Student: The target is a DUF3240 domain-containing protein from Emcibacteraceae. Its largely helical site mixes negatively charged aspartates with nonpolar side chains. How can a nanobody cover the greasy parts while satisfying the charges beside them?

Target sequence: MSLCLLTVITPVTLEDTFVDWLMDHSQIDGFTSIPVSGHGASESRMTLAERVSARSRRVMFQLHLEQAAAEQVLADIKSGFAGTDLHYVLSPILEAGHLEQND

Starting nanobody: QVQLVESGGGLVQAGGSLRLSCAASGNIFDRYLVGWYRQTPGSQRELVATIYRKRDSDAGNTNYVDSVKGRFTISGDNAKNTVYLQMSSLKPEDTAVYYCNLNNLSTDGSDGGSYWGQGTQVTVSS

This is the structural model for those sequences.
């Protein structure tokens, strides 16, 4: 019924794996990804270079999904990527659309 | 249920090589993620390498932490349900208990689970 924004932030080391898994998931029509820097992250998850710079390299994935699909995708993520230091946020969407040219 | 058995650990001199094996049995999904982790006393387990596995494909994305890139190689053998960690150019800092983790990856909400082996000790002497 309603649309949700599922945001997942992965360590850069898991980017390709997560992309491949997302492309295999039937509930997912598409997603966008954004390179990001994490601040205040736990040192146990950072490389030496990241500890020196006080930043961790991450990739933020954004998926626009119907709520039931988002909940299923999130449940699959929680089960399959346990222990891999992924962070997620599930947010409601008030409105989403594509601005098409009218004829 | 999935069972994981690690093997191949031992004592080796710096600069040497070891090959760890993680043999999996039980209810393994068509898609799954295998990770090698290591832990020293008083520290949290840290990720070393991952491989994404698909039952019907030779392709599998591999990822490594920076400290092992170029020295360690993770690979899989679908016929044996086994994942390997080939460790080369070993350093005393690589001394740890190495654990295999398997996470079944579902696309339909099935409970796939996350499973750990018992660990295998790797000791690198200088």
């Amino acid at each position: 019924m309603s649309l949700c924004l599922l945001t997942v932030i992965t360590p850069v080391t898991l980017e390709d794996t997560f992309v491949d898994w997302l492309m295999d998931h039937s509930q997912i029509d598409g997603f966008t990804s954004i390179p990001v820097s994490g601040h205040g992250a736990s040192e146990s998850r950072m490389t030496l270079a990241e500890r020196v710079s006080a930043r961790s390299r991450r990739v933020m994935f954004q998926l626009h999904l119907e709520q039931a699909a988002a909940e299923q995708v999130l449940a699959d993520i929680k089960s399959g990527f346990a222990g891999t230091d992924l962070h997620y946020v599930l947010s409601p969407i008030l409105e989403a659309g594509h601005l098409e040219q009218n004829d | 249920q999935v069972q994981l058995v690690e093997s191949g650990g031992g004592l080796v001199q710096a600069g040497g090589s070891l090959r760890l094996s993680c043999a999996a049995s039980g209810n393994i999904f068509d898609r799954y993620l295998v990770g090698w982790y290591r832990q020293t006393p008083g520290s949290q387990r840290e990720l070393v390498a991952t491989i994404y596995r698909k039952r019907d494909s030779d392709a599998g994305n591999t990822n490594y932490v920076d400290s092992v890139k170029g020295r360690f190689t993770i690979s899989g053998d679908n016929a044996k349900n086994t994942v390997y960690l080939q460790m080369s150019s070993l350093k005393p800092e690589d001394t740890a208990v190495y654990y295999c983790n398997l996470n079944n990856l579902s696309t339909d909400g099935s409970d796939g689970g996350s499973y750990w082996g018992q660990g295998t000790q790797v000791t690198v002497s200088s």

Tutor: We can compare each mutant with the working design, meaning the best one so far. All structures and binding effects here are computed predictions rather than measurements. Mutations are always in the binder, and numbering runs sequentially along each chain, not by antibody convention.

Student: What's the likely effect of G112R, in CDR3?

Tutor: Likely a gain in binding. Glycine only grazes target S79, whereas arginine lies against target A75 and S79 and forms a salt bridge with D76. Binder G109 gives up its backbone hydrogen bond to that aspartate, and binder L105 gains one to target W21. A long side chain with a positive tip seems well suited here. G112R is carried forward.

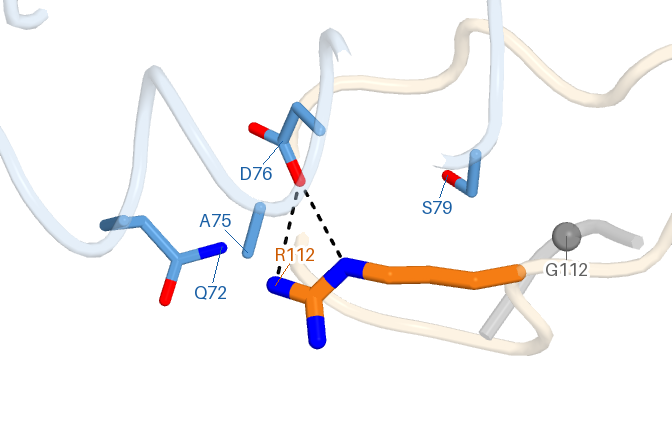
G112R near target A75, D76 and S79, with the old side chain gray, the new one orange and target residues blue. Only one of the repeated predictions is pictured each time, with dashes for its possible hydrogen bonds; the text follows the consensus of the predictions, so the two can differ.

Student: Tighter or looser binding after T107Q, also in CDR3?

Tutor: Looser, by prediction. Threonine rests against target W21 and H25. Glutamine keeps both contacts, reaches target D24 and hydrogen-bonds to the backbone of W21. The contacts don't explain the loss. Binder T107 stays.

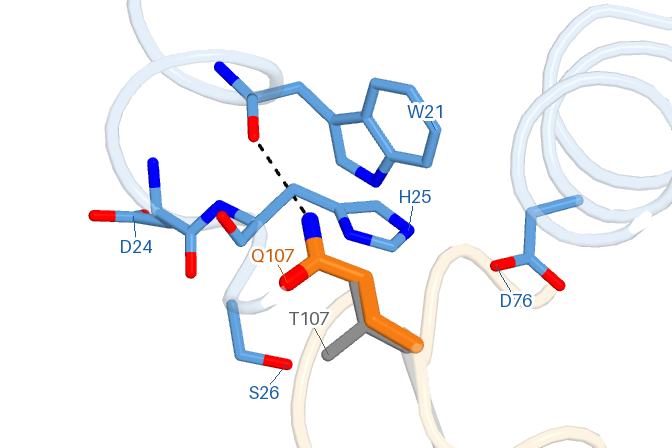
T107Q near target W21, D24 and H25.

Student: Is binding enhanced by the CDR3 pair L105R and G109F?

Tutor: No, it is predicted to be greatly diminished, with no reliable bound arrangement. Binder L105 sits against target W21, G80 and F81, a nonpolar patch where a charge could be costly to bury. Binder G109 just brushes target Q72, and a ring there may disturb the loop. Either mutation could be responsible, and neither is kept.

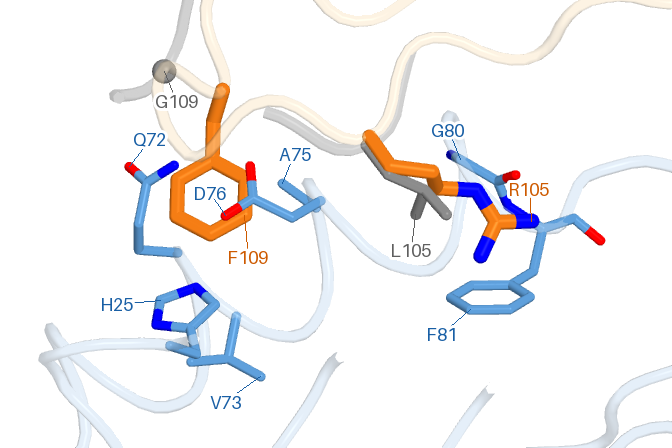
L105R and G109F laid onto the earlier pose, near target Q72, G80 and F81.

Student: Where does a mutant with T107P and R112K stand relative to the working design?

Tutor: Far behind in predicted binding, and its placement is uncertain. Proline restricts the CDR3 backbone where threonine meets target W21 and H25. Lysine keeps the positive charge but may not reproduce arginine's reach toward target D76. Their effects can't be separated here.

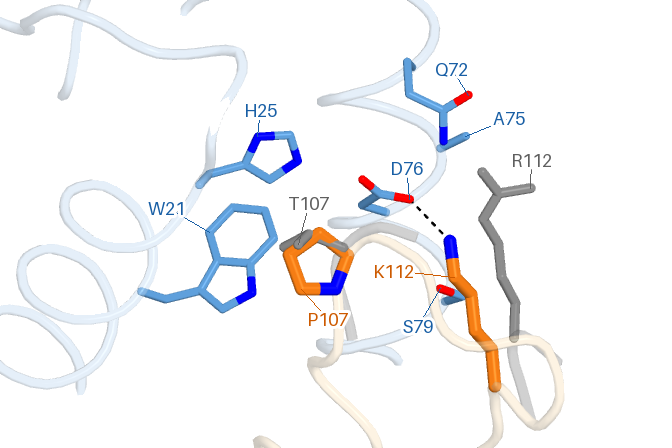
T107P and R112K near target W21, H25, D76 and S79.

Student: Does G109Y alone improve binding, or is it a liability?

Tutor: It's a serious predicted liability, leaving no dependable model of the complex. Glycine has only a glancing contact with target Q72, so there is little direct interaction to lose. Perhaps CDR3 needs glycine's backbone freedom here, or has no room for a ring.

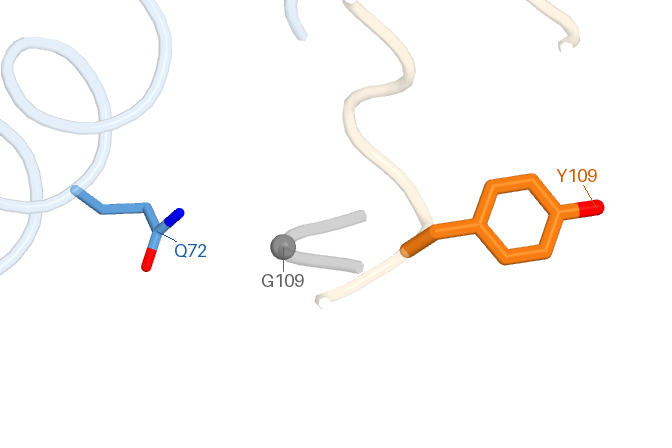
G109Y laid onto the earlier pose, near target Q72.

Student: What should we expect from L105Y?

Tutor: A predicted loss in binding. Tyrosine still meets target W21, but it trades leucine's contacts with G80 and F81 for one with D76, and the backbone hydrogen bond to W21 disappears. The binder shifts, gaining some contacts and shedding others, including the salt bridge from its K54 to target D20. The larger side chain seems to fit only at a cost elsewhere.

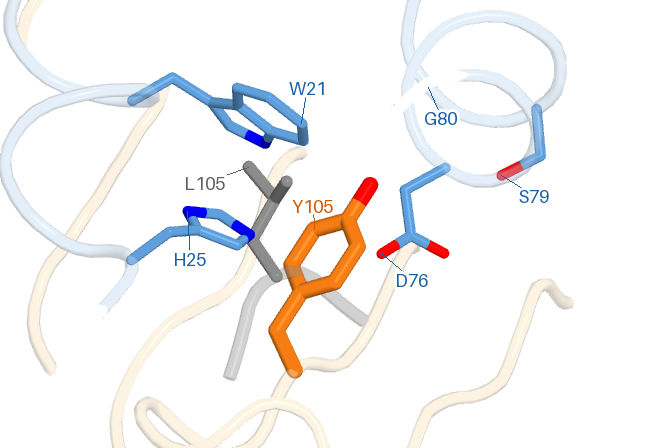
L105Y near target W21, D76 and G80, with the old binder laid onto the new pose.

Student: Is binding tighter or looser with R31E, in CDR1?

Tutor: Much looser, the prediction says, and no clear binding mode emerges. Arginine forms a salt bridge with target D24. Glutamate would put a negative charge beside that aspartate, so repulsion is a plausible cause.

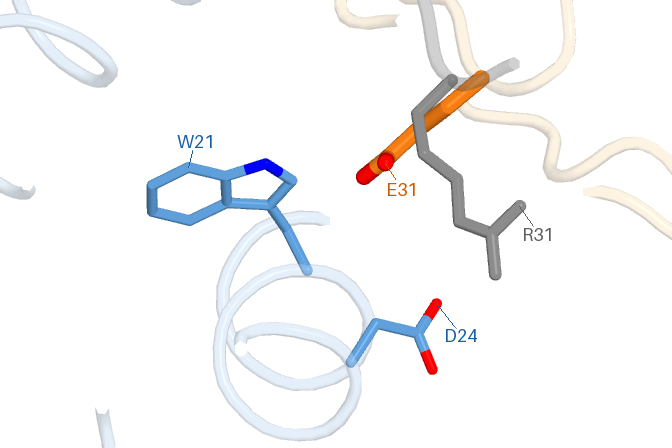
R31E laid onto the earlier pose, near target W21 and D24.

Student: Do L105G and R112G together enhance binding?

Tutor: No, computed binding is sharply diminished, and the mutant can't be placed with confidence. CDR3 loses both the leucine covering target W21, G80 and F81 and the arginine paired with target D76. R112G undoes the earlier gain, and L105G may add to the damage by leaving nonpolar surface uncovered.

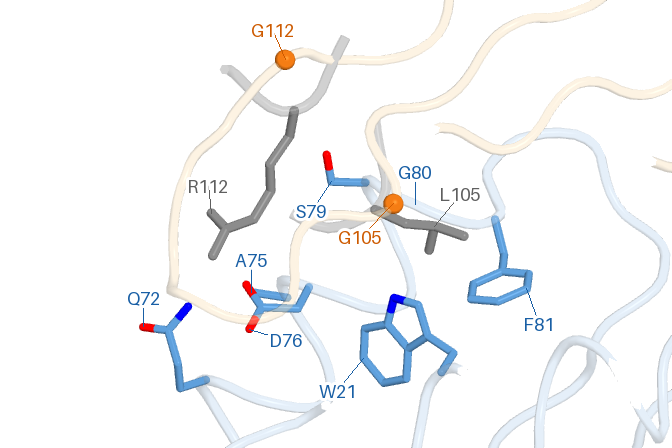
L105G and R112G near target W21, D76, G80 and F81.

Student: How does Y52L, in CDR2, compare with the working design?

Tutor: It falls far behind in the predictions, without a trustworthy bound structure. Tyrosine spreads across target T17, D20 and W21. Leucine lacks the broad ring and polar hydroxyl that probably suit a surface where a tryptophan lies among polar residues.

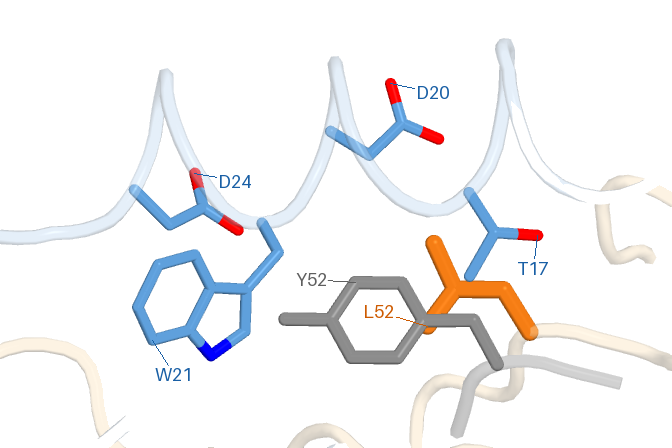
Y52L near target T17, D20, W21 and D24.

Student: Is L33Y, in CDR1, an improvement or a liability?

Tutor: A major liability, as modelled, with the binder's position unresolved. Leucine makes a nonpolar contact with target F81. Tyrosine is longer and more rigid, and may simply not fit the space.

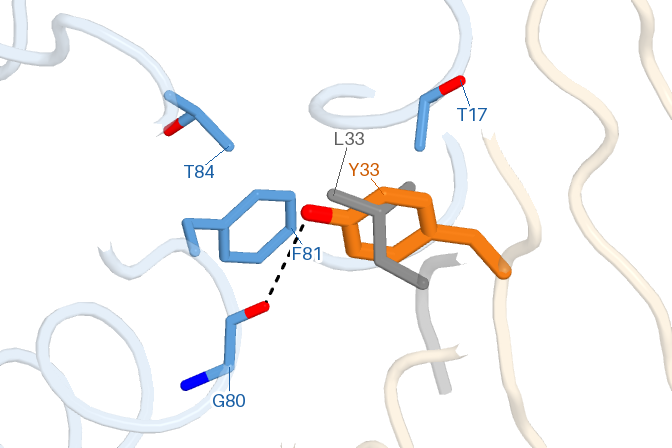
L33Y near target T17, G80, F81 and T84.

Student: What are Y52R and N101Y likely to do together?

Tutor: A large loss in binding is expected, with no convincing complex. Arginine might seem a match for target D20, but it removes the ring lying on target T17 and W21. In CDR3, N101 only skims target A82, and tyrosine adds considerable bulk there. Neither can be blamed alone.

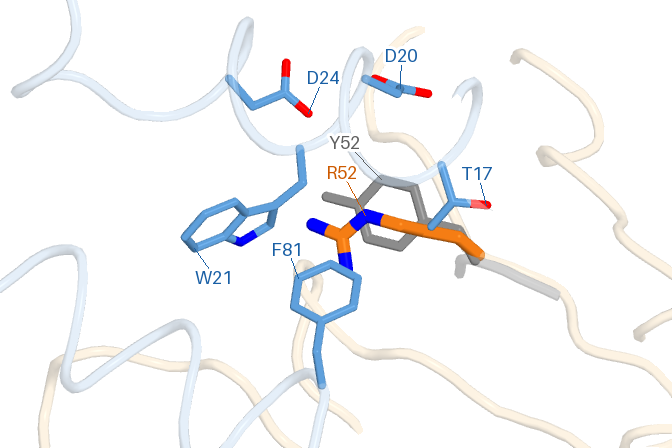
Y52R laid onto the earlier pose, near target T17, D20 and W21.

Student: Tighter or looser after K54H, in CDR2?

Tutor: Far looser by prediction, with no settled placement. Lysine forms salt bridges with both target D20 and D24, one helical turn apart. Histidine is shorter and mostly uncharged at neutral pH, so it presumably can't serve that pair.

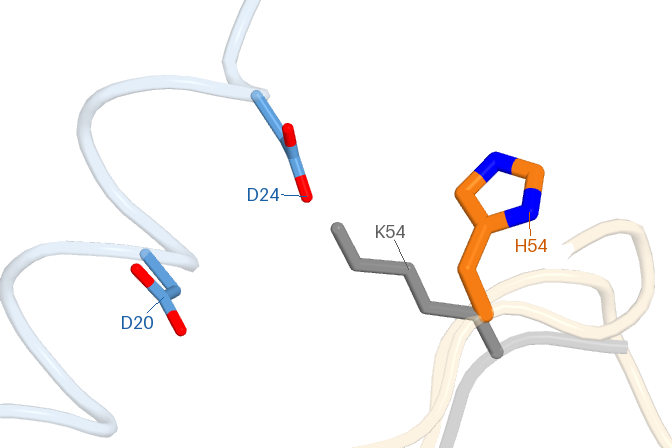
K54H near target D20 and D24.

Student: Is binding enhanced by Y52E combined with L105I?

Tutor: No, predicted binding drops steeply, and the geometry is uncertain. Glutamate takes the ring away from target W21 and would bring a negative charge close to D20. Isoleucine stays nonpolar, but branches nearer the backbone and may sit differently against target W21, G80 and F81. Y52E is the more drastic chemical change, though this mutant doesn't isolate it.

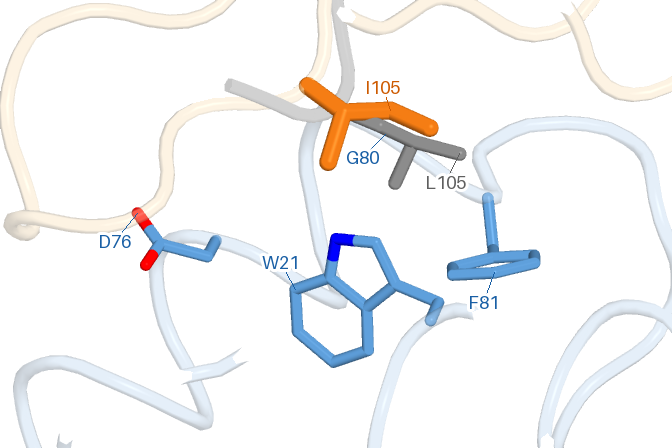
L105I laid onto the earlier pose, near target W21, G80 and F81.

Student: Where does K54N stand against the working design?

Tutor: Far behind in computed binding, with no firm picture of the complex. Asparagine can hydrogen-bond, but lacks the length and charge behind lysine's salt bridges. Together with K54H, this suggests that target D20 and D24 need a positive group within reach.

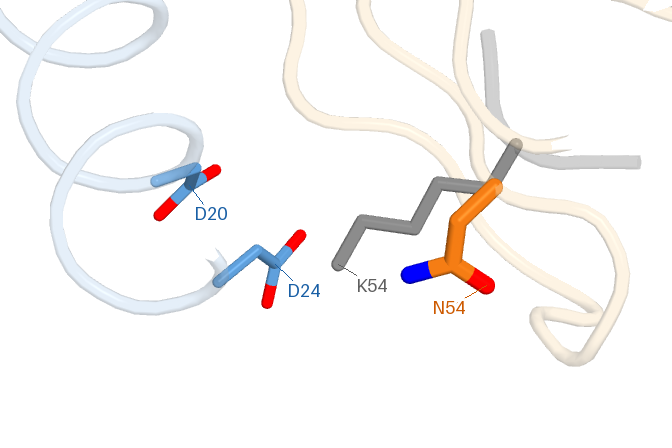
K54N near target D20 and D24.

Student: Does R112M help binding or hurt it?

Tutor: It is predicted to hurt badly, leaving the binding mode in doubt. Methionine is long and could in principle lie along target A75 and S79 as arginine does, but it can't form the salt bridge with D76. That points to the charged tip as an important part of arginine's contribution.

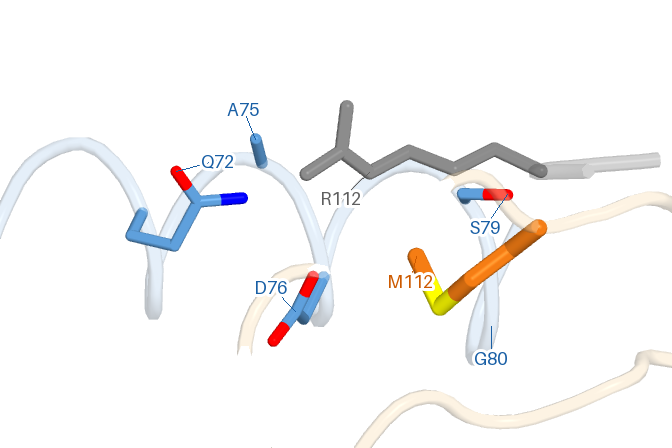
R112M near target A75, D76 and S79.

Student: What's the likely effect of T50L, in the framework?

Tutor: A gain in predicted binding. Threonine touches target L14, while leucine meets target F81 instead, plausibly a better nonpolar match. The binder shifts, bringing its L33 against target G80, its L47 against G83 and its Y52 against D24. Some packing is lost, including binder Y52 on target T17 and binder N63 on target T13, so the gain may reflect the whole rearrangement. T50L joins G112R in the working design.

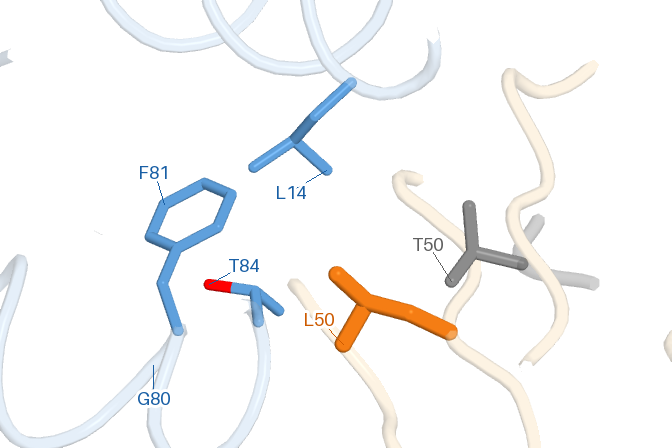
T50L near target L14, G80, F81 and T84.

Student: Tighter or looser binding after N103G, in CDR3?

Tutor: Looser, as modelled. Asparagine hydrogen-bonds to both the backbone and side chain of target S79 and rests against S79 and G80. Glycine retains only a faint contact with G80. Binder R112 picks up a hydrogen bond to target Q27, which apparently doesn't make up the difference.

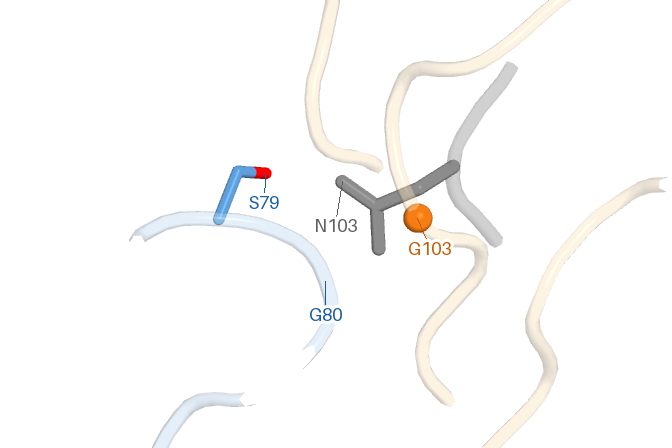
N103G near target S79 and G80.

Student: Does L33N enhance binding?

Tutor: No, it is expected to be much diminished, and no reliable orientation emerges. Leucine now covers target G80 and F81. Asparagine is similar in size but polar, and probably a poor partner for that surface. With L33Y, this suggests that both fit and nonpolar character matter here.

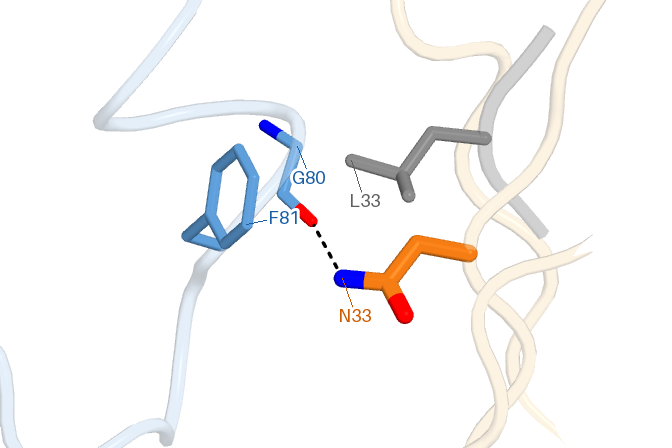
L33N near target G80 and F81.

Student: Where does a mutant with R31F and R53M stand relative to the working design?

Tutor: Ahead in predicted binding. Phenylalanine still lies against target D24, though the salt bridge is gone, and binder L33 gains a contact with target W21. Position 53, in CDR2, has no consistent target contact as either arginine or methionine. The contacts don't clearly explain the gain, and neither mutation can be credited alone. The salt bridge from binder R31 appears dispensable in this setting, which fits repulsion as the trouble with R31E. Both mutations are kept.

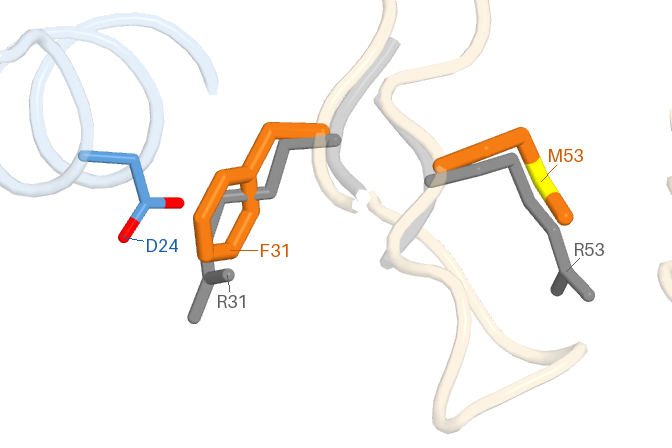
R31F and R53M, shown with target D24.

Student: Which design is best overall?

Tutor: The one carrying R31F, T50L, R53M and G112R. Its predicted binding is far better than the starting nanobody's, though the modelled interface is only moderately confident.

Final nanobody: QVQLVESGGGLVQAGGSLRLSCAASGNIFDFYLVGWYRQTPGSQRELVALIYMKRDSDAGNTNYVDSVKGRFTISGDNAKNTVYLQMSSLKPEDTAVYYCNLNNLSTDGSDRGSYWGQGTQVTVSS

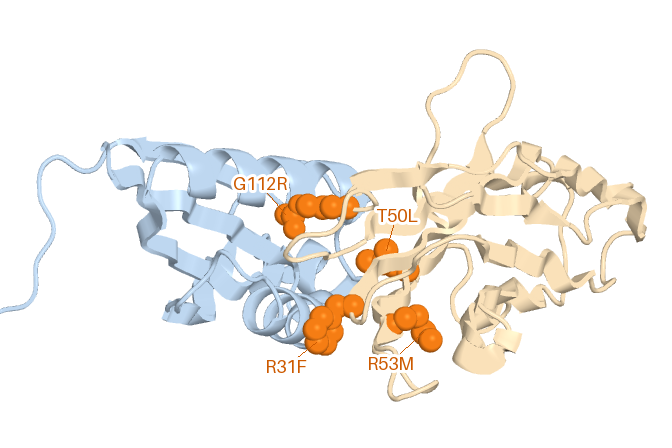
The final complex, with the target pale blue, the binder pale orange and the side chains of R31F, T50L, R53M and G112R as orange spheres.

Student: So what does this target want from a binder?

Tutor: The predictions favor a nonpolar center with positive charges beside it. Leucines at binder positions 33, 50 and 105 cover the patch around target W21, G80 and F81, while binder Y52 lays its ring across target D20, W21 and D24. Lysine at 54 pairs with target D20 and D24, and arginine at 112 with target D76. Binder N103 supplies hydrogen bonds to target S79. Binder N61 and N63 also hydrogen-bond to the target, though no mutant tests them.

The predictions argue against acidic side chains facing the target's aspartates, against removing the charge at 54 or 112, and against giving up the ring at 52. They also disfavor tyrosine in place of leucine at 33 or 105, a polar side chain at 33, and a ring in place of glycine at 109. Threonine remains the preferred choice among those tried at 107, while position 31 can take phenylalanine, at least alongside R53M.